Binding a mixed nonpolar and basic site on a Peribacillus deserti protein

The target, a cytoplasmic protein from Peribacillus deserti, presents a site where nonpolar side chains lie among lysines, arginines and hydrogen-bonding groups. Covering a nonpolar surface releases water, but any polar group buried along with it needs a new partner. The problem for a 66-residue minibinder is to meet both demands at once. All structures here are models, and whether a change strengthens or weakens binding is a computed prediction that no experiment has checked.

Target sequence: MMYRYSHKPVPEQADYVIVLGARVKEDGPSLTLQARINAAAGYLSENQKTKAIVSGGKGLDEPVSEAQAMKEGLESAGIDETRIILEPRAKTTYENIKYSKKLIRSKRDTVLLVTNDFHIYRSVQMAKKQGMTVKGLPAPTPLIAVPKSFIREYLAITKYLITGKM

Starting binder: DDEIIELLKIQIPIAIILFKLPDSDDETHLPEEQKQELLDYFEEKAKTGNLNEKDIEKFMDEFVDH

Co-folded model of the target and the binder:
């Protein structure tokens, strides 16, 4: 399910991509965050209409907000800063979606959600629960992170079955 | 609910083993020492049968819901 869903084709010329933050280390983005930046940059380069909303705050052990790190990564990949909207407050996936939804011009706009392939299904369902219909744009999960990503998503889905909330 | 909570109690010790492995893609925003101390806390609670619903909620908030 998660693997198959994460590899579906994505629409061209979306109005927005929302890029979900991940850890920023002292020496730069984590492998997970860099993969999300790369996936977003690739799409933005081929779809000039699209704007990026980069969403993620600053944790205690992070040198900058995740949103700021993503902005810098996209700029380094050649994406013009006028196409990048910062959402630097969110500390959870729920808040990523909640705060990014407020930055979207219209409910009719087409929106892609950039996160790692294991997280696509849950993230899309969470957006739907918050009244935002999105399509997933998967980033590859770094190999070293695959076991943790799998168990993390499995636990999250199990909790969702209890609470109905992701 | 009780059945699913019991499932989480089985899954959490397994997850702790994986989360204790250091790597560059750790999604927790805690210093490594604090992360390991917190994981030890939950592991001990699980081993002694003292992992309650509040413990599970905190574990999920710290290590799962990012």

At the outset, the binder's first and third helices lie against the target's helical surface around I151, L155 and T158. The binder loop that includes D23 to H29 reaches toward target R23, T32, K148 and R152. Each candidate is compared with the parent, the best design up to that point.

1. E27→L is predicted to be severely damaging. In the parent, this binder loop glutamate rests against target R152; with leucine, no reliable model of the complex emerges. Leucine removes a charge and adds a branched nonpolar group in polar surroundings, but which of these matters is unclear. The change is dropped.

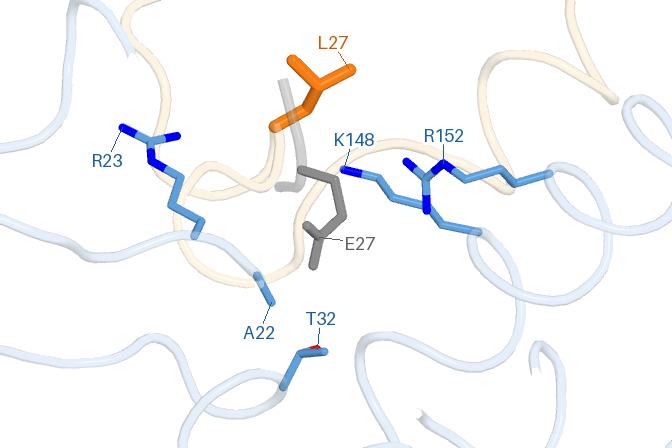
E27→L is laid onto the parent's bound position near target R23, T32 and R152, with the old side chain gray, the new one orange and target residues blue. Only one of the repeated predictions is pictured each time, with dashes for its possible hydrogen bonds; a bond that most other predictions lack is treated as absent in the text.

2. E27→H is predicted to be tolerated, with no clear gain, and the parent stays. Histidine only grazes target R152, while binder F19 comes into contact with that arginine. A negative charge at position 27 therefore seems dispensable.

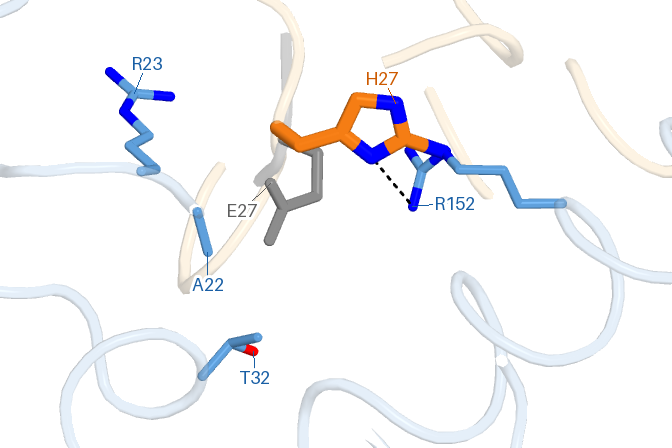
E27→H is shown with target A22, R23, T32 and R152.

3. With D23→Q, E27→D and P31→N together, predicted affinity is far lower, and the set is discarded. In the parent's loop, D23 touches target I144 and forms a salt bridge with target K148, E27 meets target R152, and P31 brushes target D61. Glutamine cannot preserve that salt bridge, but the candidate's placement is too uncertain to blame any one change.

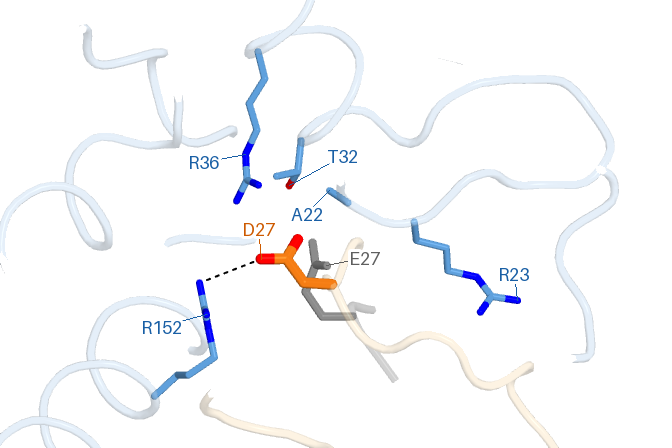
E27→D is shown with target R23, T32, R36 and R152.

4. E27→G is expected to reduce affinity, so the parent stands. Contact with target R152 nearly vanishes at this position. Binder D25 gains a hydrogen bond to target S30, and binder D26 reaches target K148 and R152, yet these apparently do not compensate. Glycine may leave the loop too flexible.

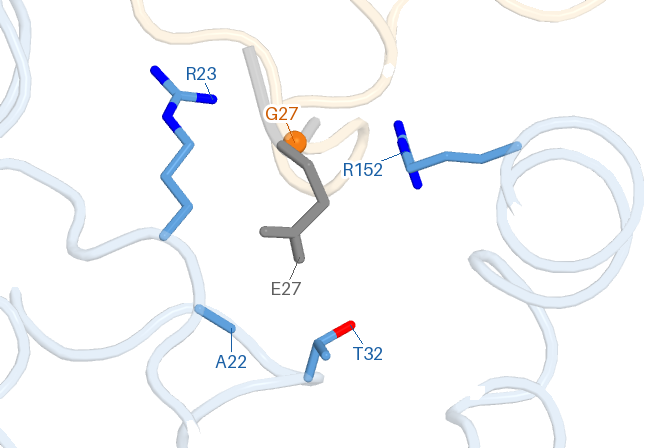
E27→G is shown with target A22, R23, T32 and R152.

5. E27→P leaves predicted affinity about level and is not adopted. Proline keeps the contact with target R152, binder D26 forms a salt bridge to that arginine, and binder L7 meets target T158. The neighboring aspartate may stand in for the lost charge, while the ring restrains the backbone.

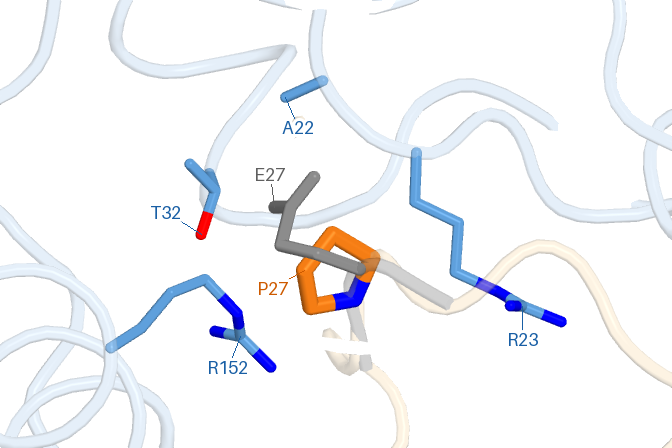
E27→P is shown with target A22, R23, T32 and R152.

6. F19→T is expected to reduce affinity sharply and is rejected. In the binder's first helix, F19 covers target K148 and I151; the threonine candidate has no dependable bound arrangement. A small polar residue probably cannot replace a broad ring lying over an isoleucine and a lysine's hydrocarbon stem.

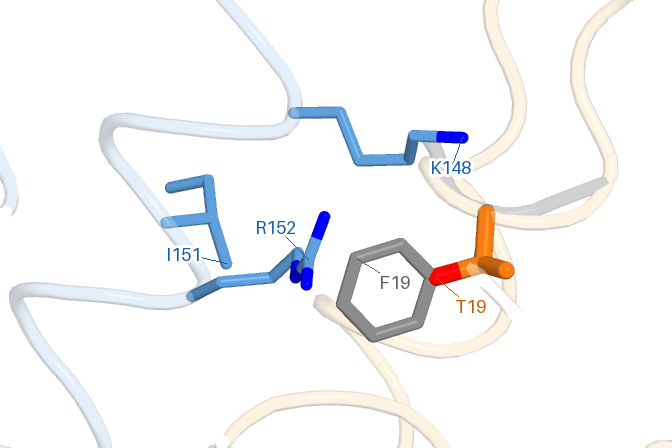
F19→T is shown with target K148, I151 and R152.

7. For M60→D, predicted affinity is much lower, and methionine stays. It extends from the binder's third helix to target L155 and K159, whereas the aspartate candidate cannot be placed with certainty. Despite the nearby lysine, a short charged group is probably a poor cover for leucine.

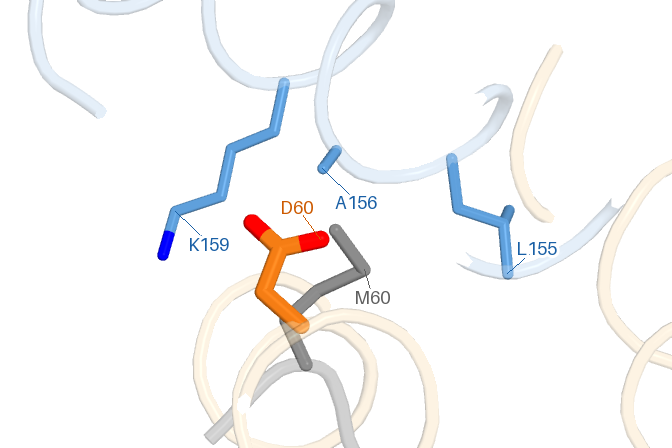
M60→D is overlaid on the parent's bound position beside target L155, A156 and K159.

8. The combination of D25→L, E27→K and V64→A is predicted to be highly damaging, and none is kept. Binder D25 normally hydrogen-bonds to the backbone of target L31 and T32 and to the T32 side chain, which leucine cannot do. Position 27 reverses its charge beside target R152, and alanine shortens a third-helix residue that touches target R152, L155 and A156. Any of these could explain why no credible complex is found.

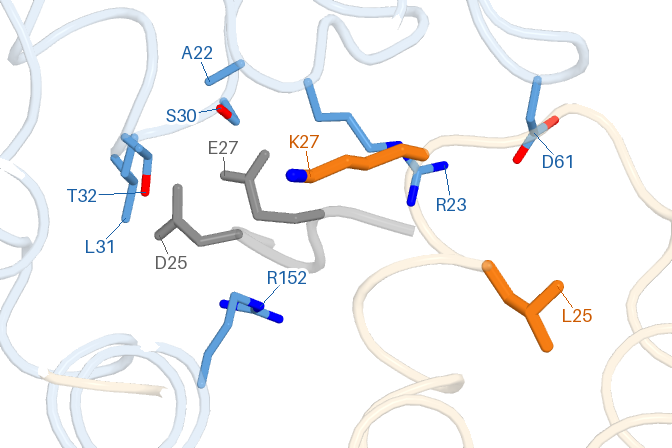
D25→L and E27→K are superimposed on the parent's bound position near target R23, L31, T32 and R152.

9. A15→Q, D23→A and D25→E together give a far lower predicted affinity, leaving the parent in place. Glutamine adds bulk where the binder's first helix meets target I151, alanine forfeits the salt bridge to target K148, and glutamate lengthens the side chain bonded to target L31 and T32. The modelled complex is unreliable, and the effects cannot be separated.

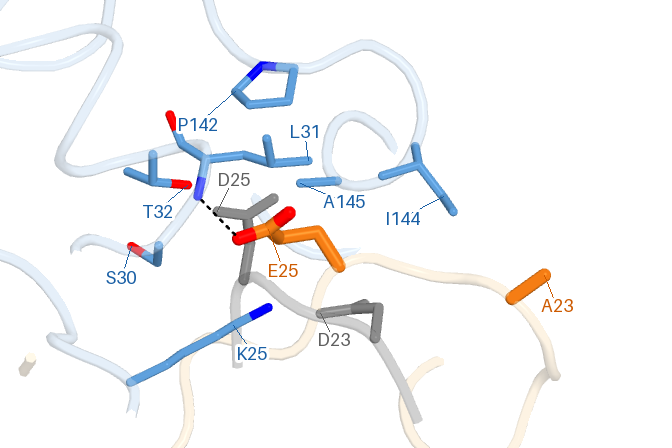
D25→E and D23→A are shown with target K25, L31, T32 and I144.

10. L18→I is predicted to be advantageous, and this candidate becomes the parent. Leucine in the binder's first helix touches target P147 and I151; isoleucine also reaches target K148. Binder A15 now meets target L155, and the backbone of binder F19 hydrogen-bonds to K148, although binder D23 loses its salt bridge. Branching closer to the backbone appears to seat the helix better.

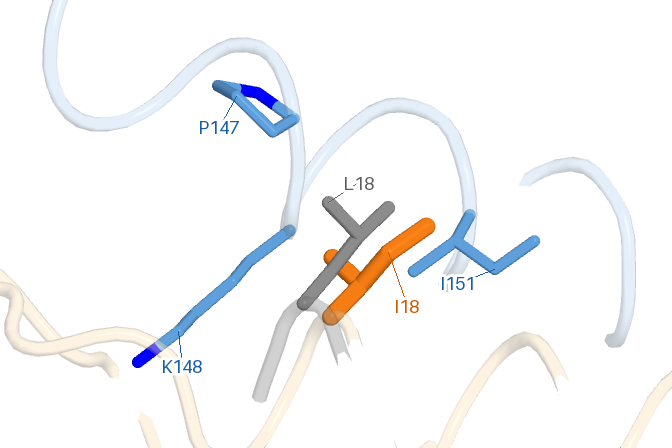
L18→I is shown with target P147, K148 and I151.

11. E27→G, now made alongside I18, is expected to reduce affinity and is set aside. In this parent, E27 lies against target A22, R23 and T32 and hydrogen-bonds to the R23 backbone. Glycine holds no lasting contact. Binder A15 also leaves target L155, D23 leaves target K148, and D25 loses its bond to the target T32 backbone, suggesting that position 27 helps hold other residues in place.

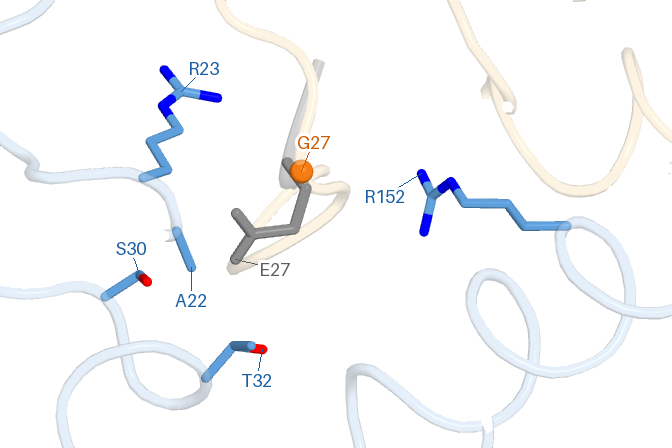
E27→G is shown with target A22, R23, S30, T32 and R152.

12. With E27→Q, predicted affinity is higher, and the change is carried forward. Glutamine keeps the bond to the target R23 backbone and the contact with target T32, giving up target A22 but adding a hydrogen bond to target S30. Binder D23 recovers its salt bridge with target K148, while binder A15 loses target L155. An amide offers the reach of glutamate and can both donate and accept hydrogen bonds, which may suit this niche.

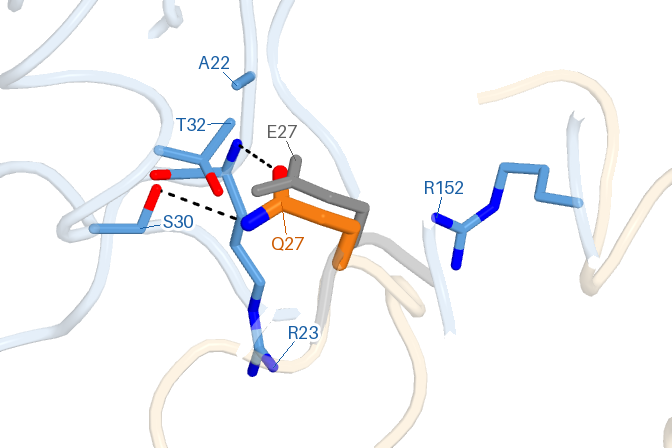
E27→Q is shown with target A22, R23, S30 and T32.

13. L8→F is predicted to be tolerated without benefit, so leucine remains. The larger first-helix side chain adds target L155 to existing contacts with target T158 and K159, but binder Q11 loses its hydrogen bond to T158. Gain and loss may cancel.

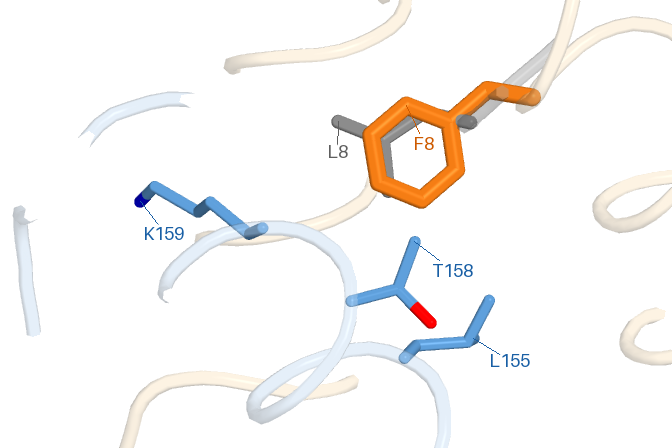
L8→F is shown with target L155, T158 and K159.

14. S24→T makes little difference to predicted affinity and is not retained. Either binder loop residue hydrogen-bonds to target K25 through its backbone, so the added methyl group appears to have little to contribute.

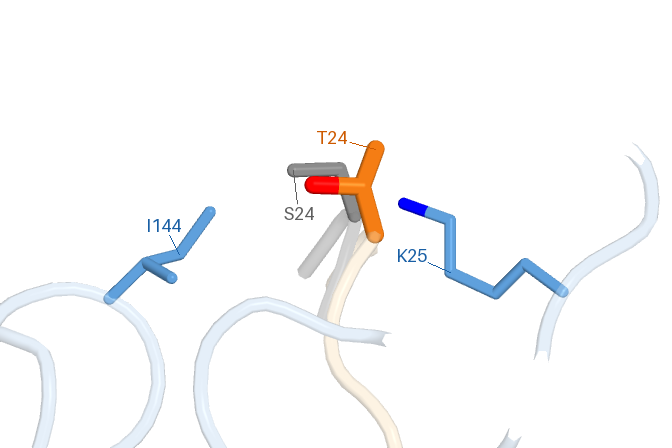
S24→T is shown with target K25 and I144.

15. H66→Q is expected to enhance affinity and enters the parent. The binder's terminal histidine only skims target K91 and R152, whereas glutamine makes a backbone hydrogen bond to target T93. Because the bond uses the backbone, the side chain may act indirectly by letting the chain end settle.

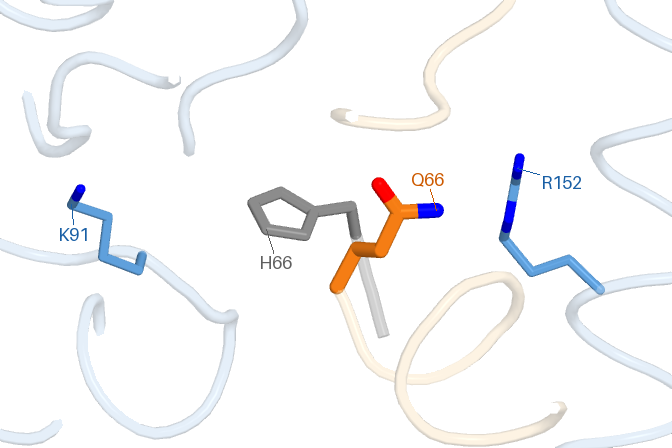
H66→Q is shown with target K91 and R152.

16. L7→F, Q11→N and D65→E are jointly predicted to be advantageous, and all are carried forward. In the binder's first helix, L7 scarcely reaches target T158, but F7 lies across target Y154, L155 and T158. Q11 had touched those same residues and hydrogen-bonded to T158; the shorter N11 largely withdraws. Near the chain end, E65 preserves the salt bridge to target K159. Binder I4 gains contact with K159 as binder M60 loses it, and binder L8 leaves T158. An aromatic ring may be taking over a largely nonpolar patch from an amide, though no change can be credited individually.

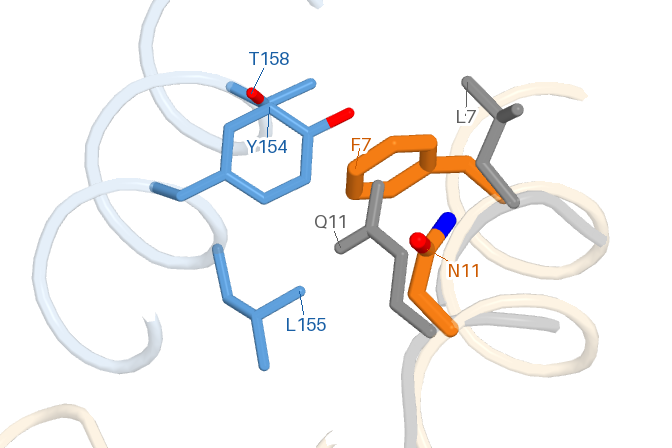
Q11→N and L7→F are shown with target Y154, L155 and T158.

17. D26→A is predicted to be strongly damaging and is rejected. The binder loop loses a salt bridge to target K148, and alanine merely brushes target R23. Binder D23 also slips from K148, and binder Q27 loses its hydrogen bond and contact with R23. New contacts from binder N11 to target L155 and binder M60 to target K159 do not make up for this. D26 appears to anchor the loop.

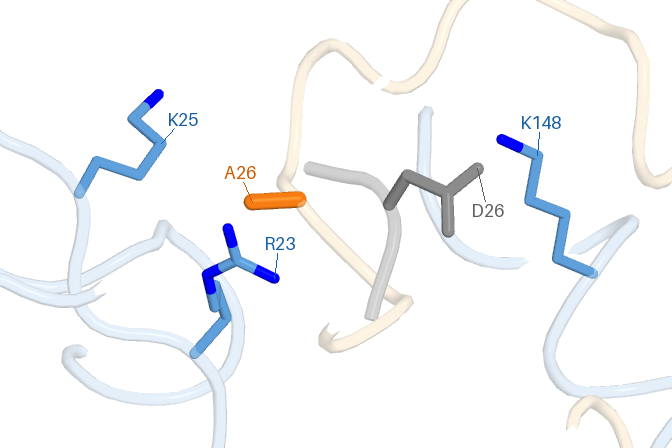
D26→A is shown with target R23, K25 and K148.

18. On reversing an earlier change with Q27→E, predicted affinity is lower, so glutamine stays. Glutamate retains the hydrogen bonds to target S30 and the R23 backbone, and even adds contact with target A22. The contacts thus do not explain the result; the cost of stripping water from a carboxylate is one possibility.

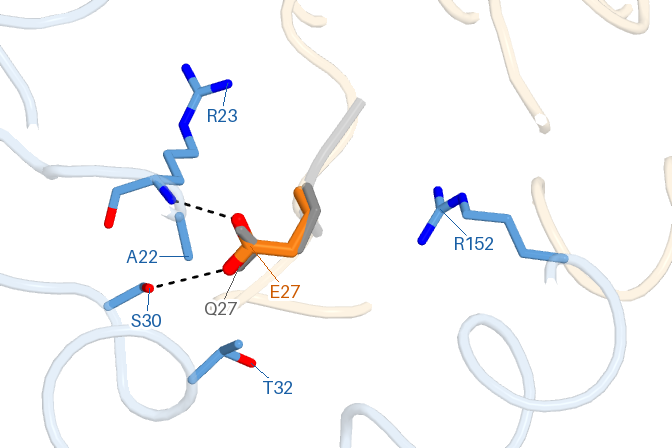
Q27→E is shown with target A22, R23, S30 and T32.

19. I4→E, I18→V and E65→D together are expected to reduce affinity greatly, and the parent is kept. At the start of the binder's first helix, I4 touches target K159, I162 and T163, but glutamate retains only T163. V18 meets the same target residues as I18, while D65 loses the salt bridge to K159. Binder F7 gains target I162, and binder A15 loses target I151. Lost nonpolar cover and lost charge pairing may both contribute, although aspartate did form that bridge in earlier parents.

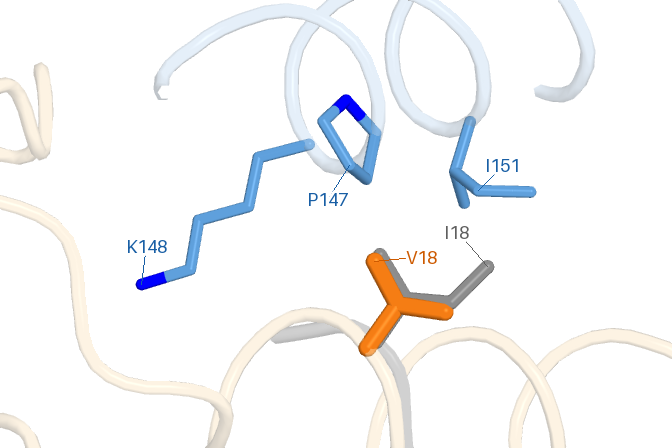
I18→V is shown with target P147, K148 and I151.

The best design overall is candidate 16, which carries L7→F, Q11→N, L18→I, E27→Q, D65→E and H66→Q. Its predicted affinity is far higher than that of the starting binder, and its interface is modelled with confidence.

Final binder: DDEIIEFLKINIPIAIIIFKLPDSDDQTHLPEEQKQELLDYFEEKAKTGNLNEKDIEKFMDEFVEQ

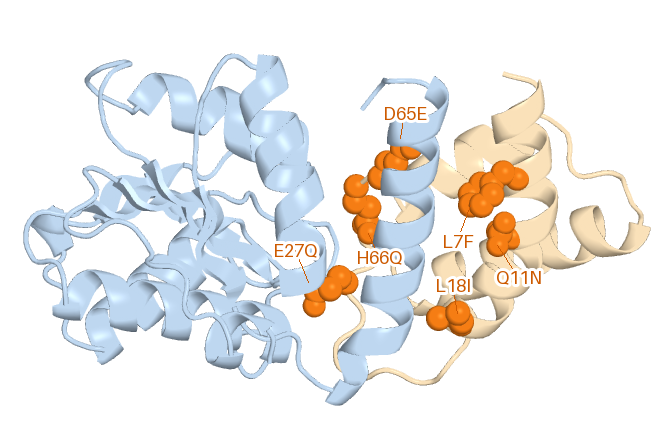
The whole final complex is shown with the target pale blue, the binder pale orange and the side chains that differ from the start as orange spheres.

The predictions favor nonpolar cover along the target surface from P147 to T163. Binder I18 and the aromatic F19 lie over target K148 and I151, and M60 covers target L155. Binder I4, F7, a small A15 and V64 complete this face, though they were altered only in combinations. At the polar margins, the models favor acids at binder 23 and especially 26 for target K148, and at 65 for target K159. Binder D25 supplies hydrogen bonds to target L31 and T32, although it too was never changed alone. Glutamine is preferred at binder 27, beside target R23 and S30, and at the terminal position 66.

The predictions argue against a small polar residue at binder 19, aspartate at 60, alanine at 26, and glycine or leucine at 27, while extra bulk at 8 or 24 brings no clear gain. The target's basic character does not by itself justify an acid: the favored ones have a lysine to pair with, and where the binder covers hydrocarbon the models prefer hydrocarbon in return.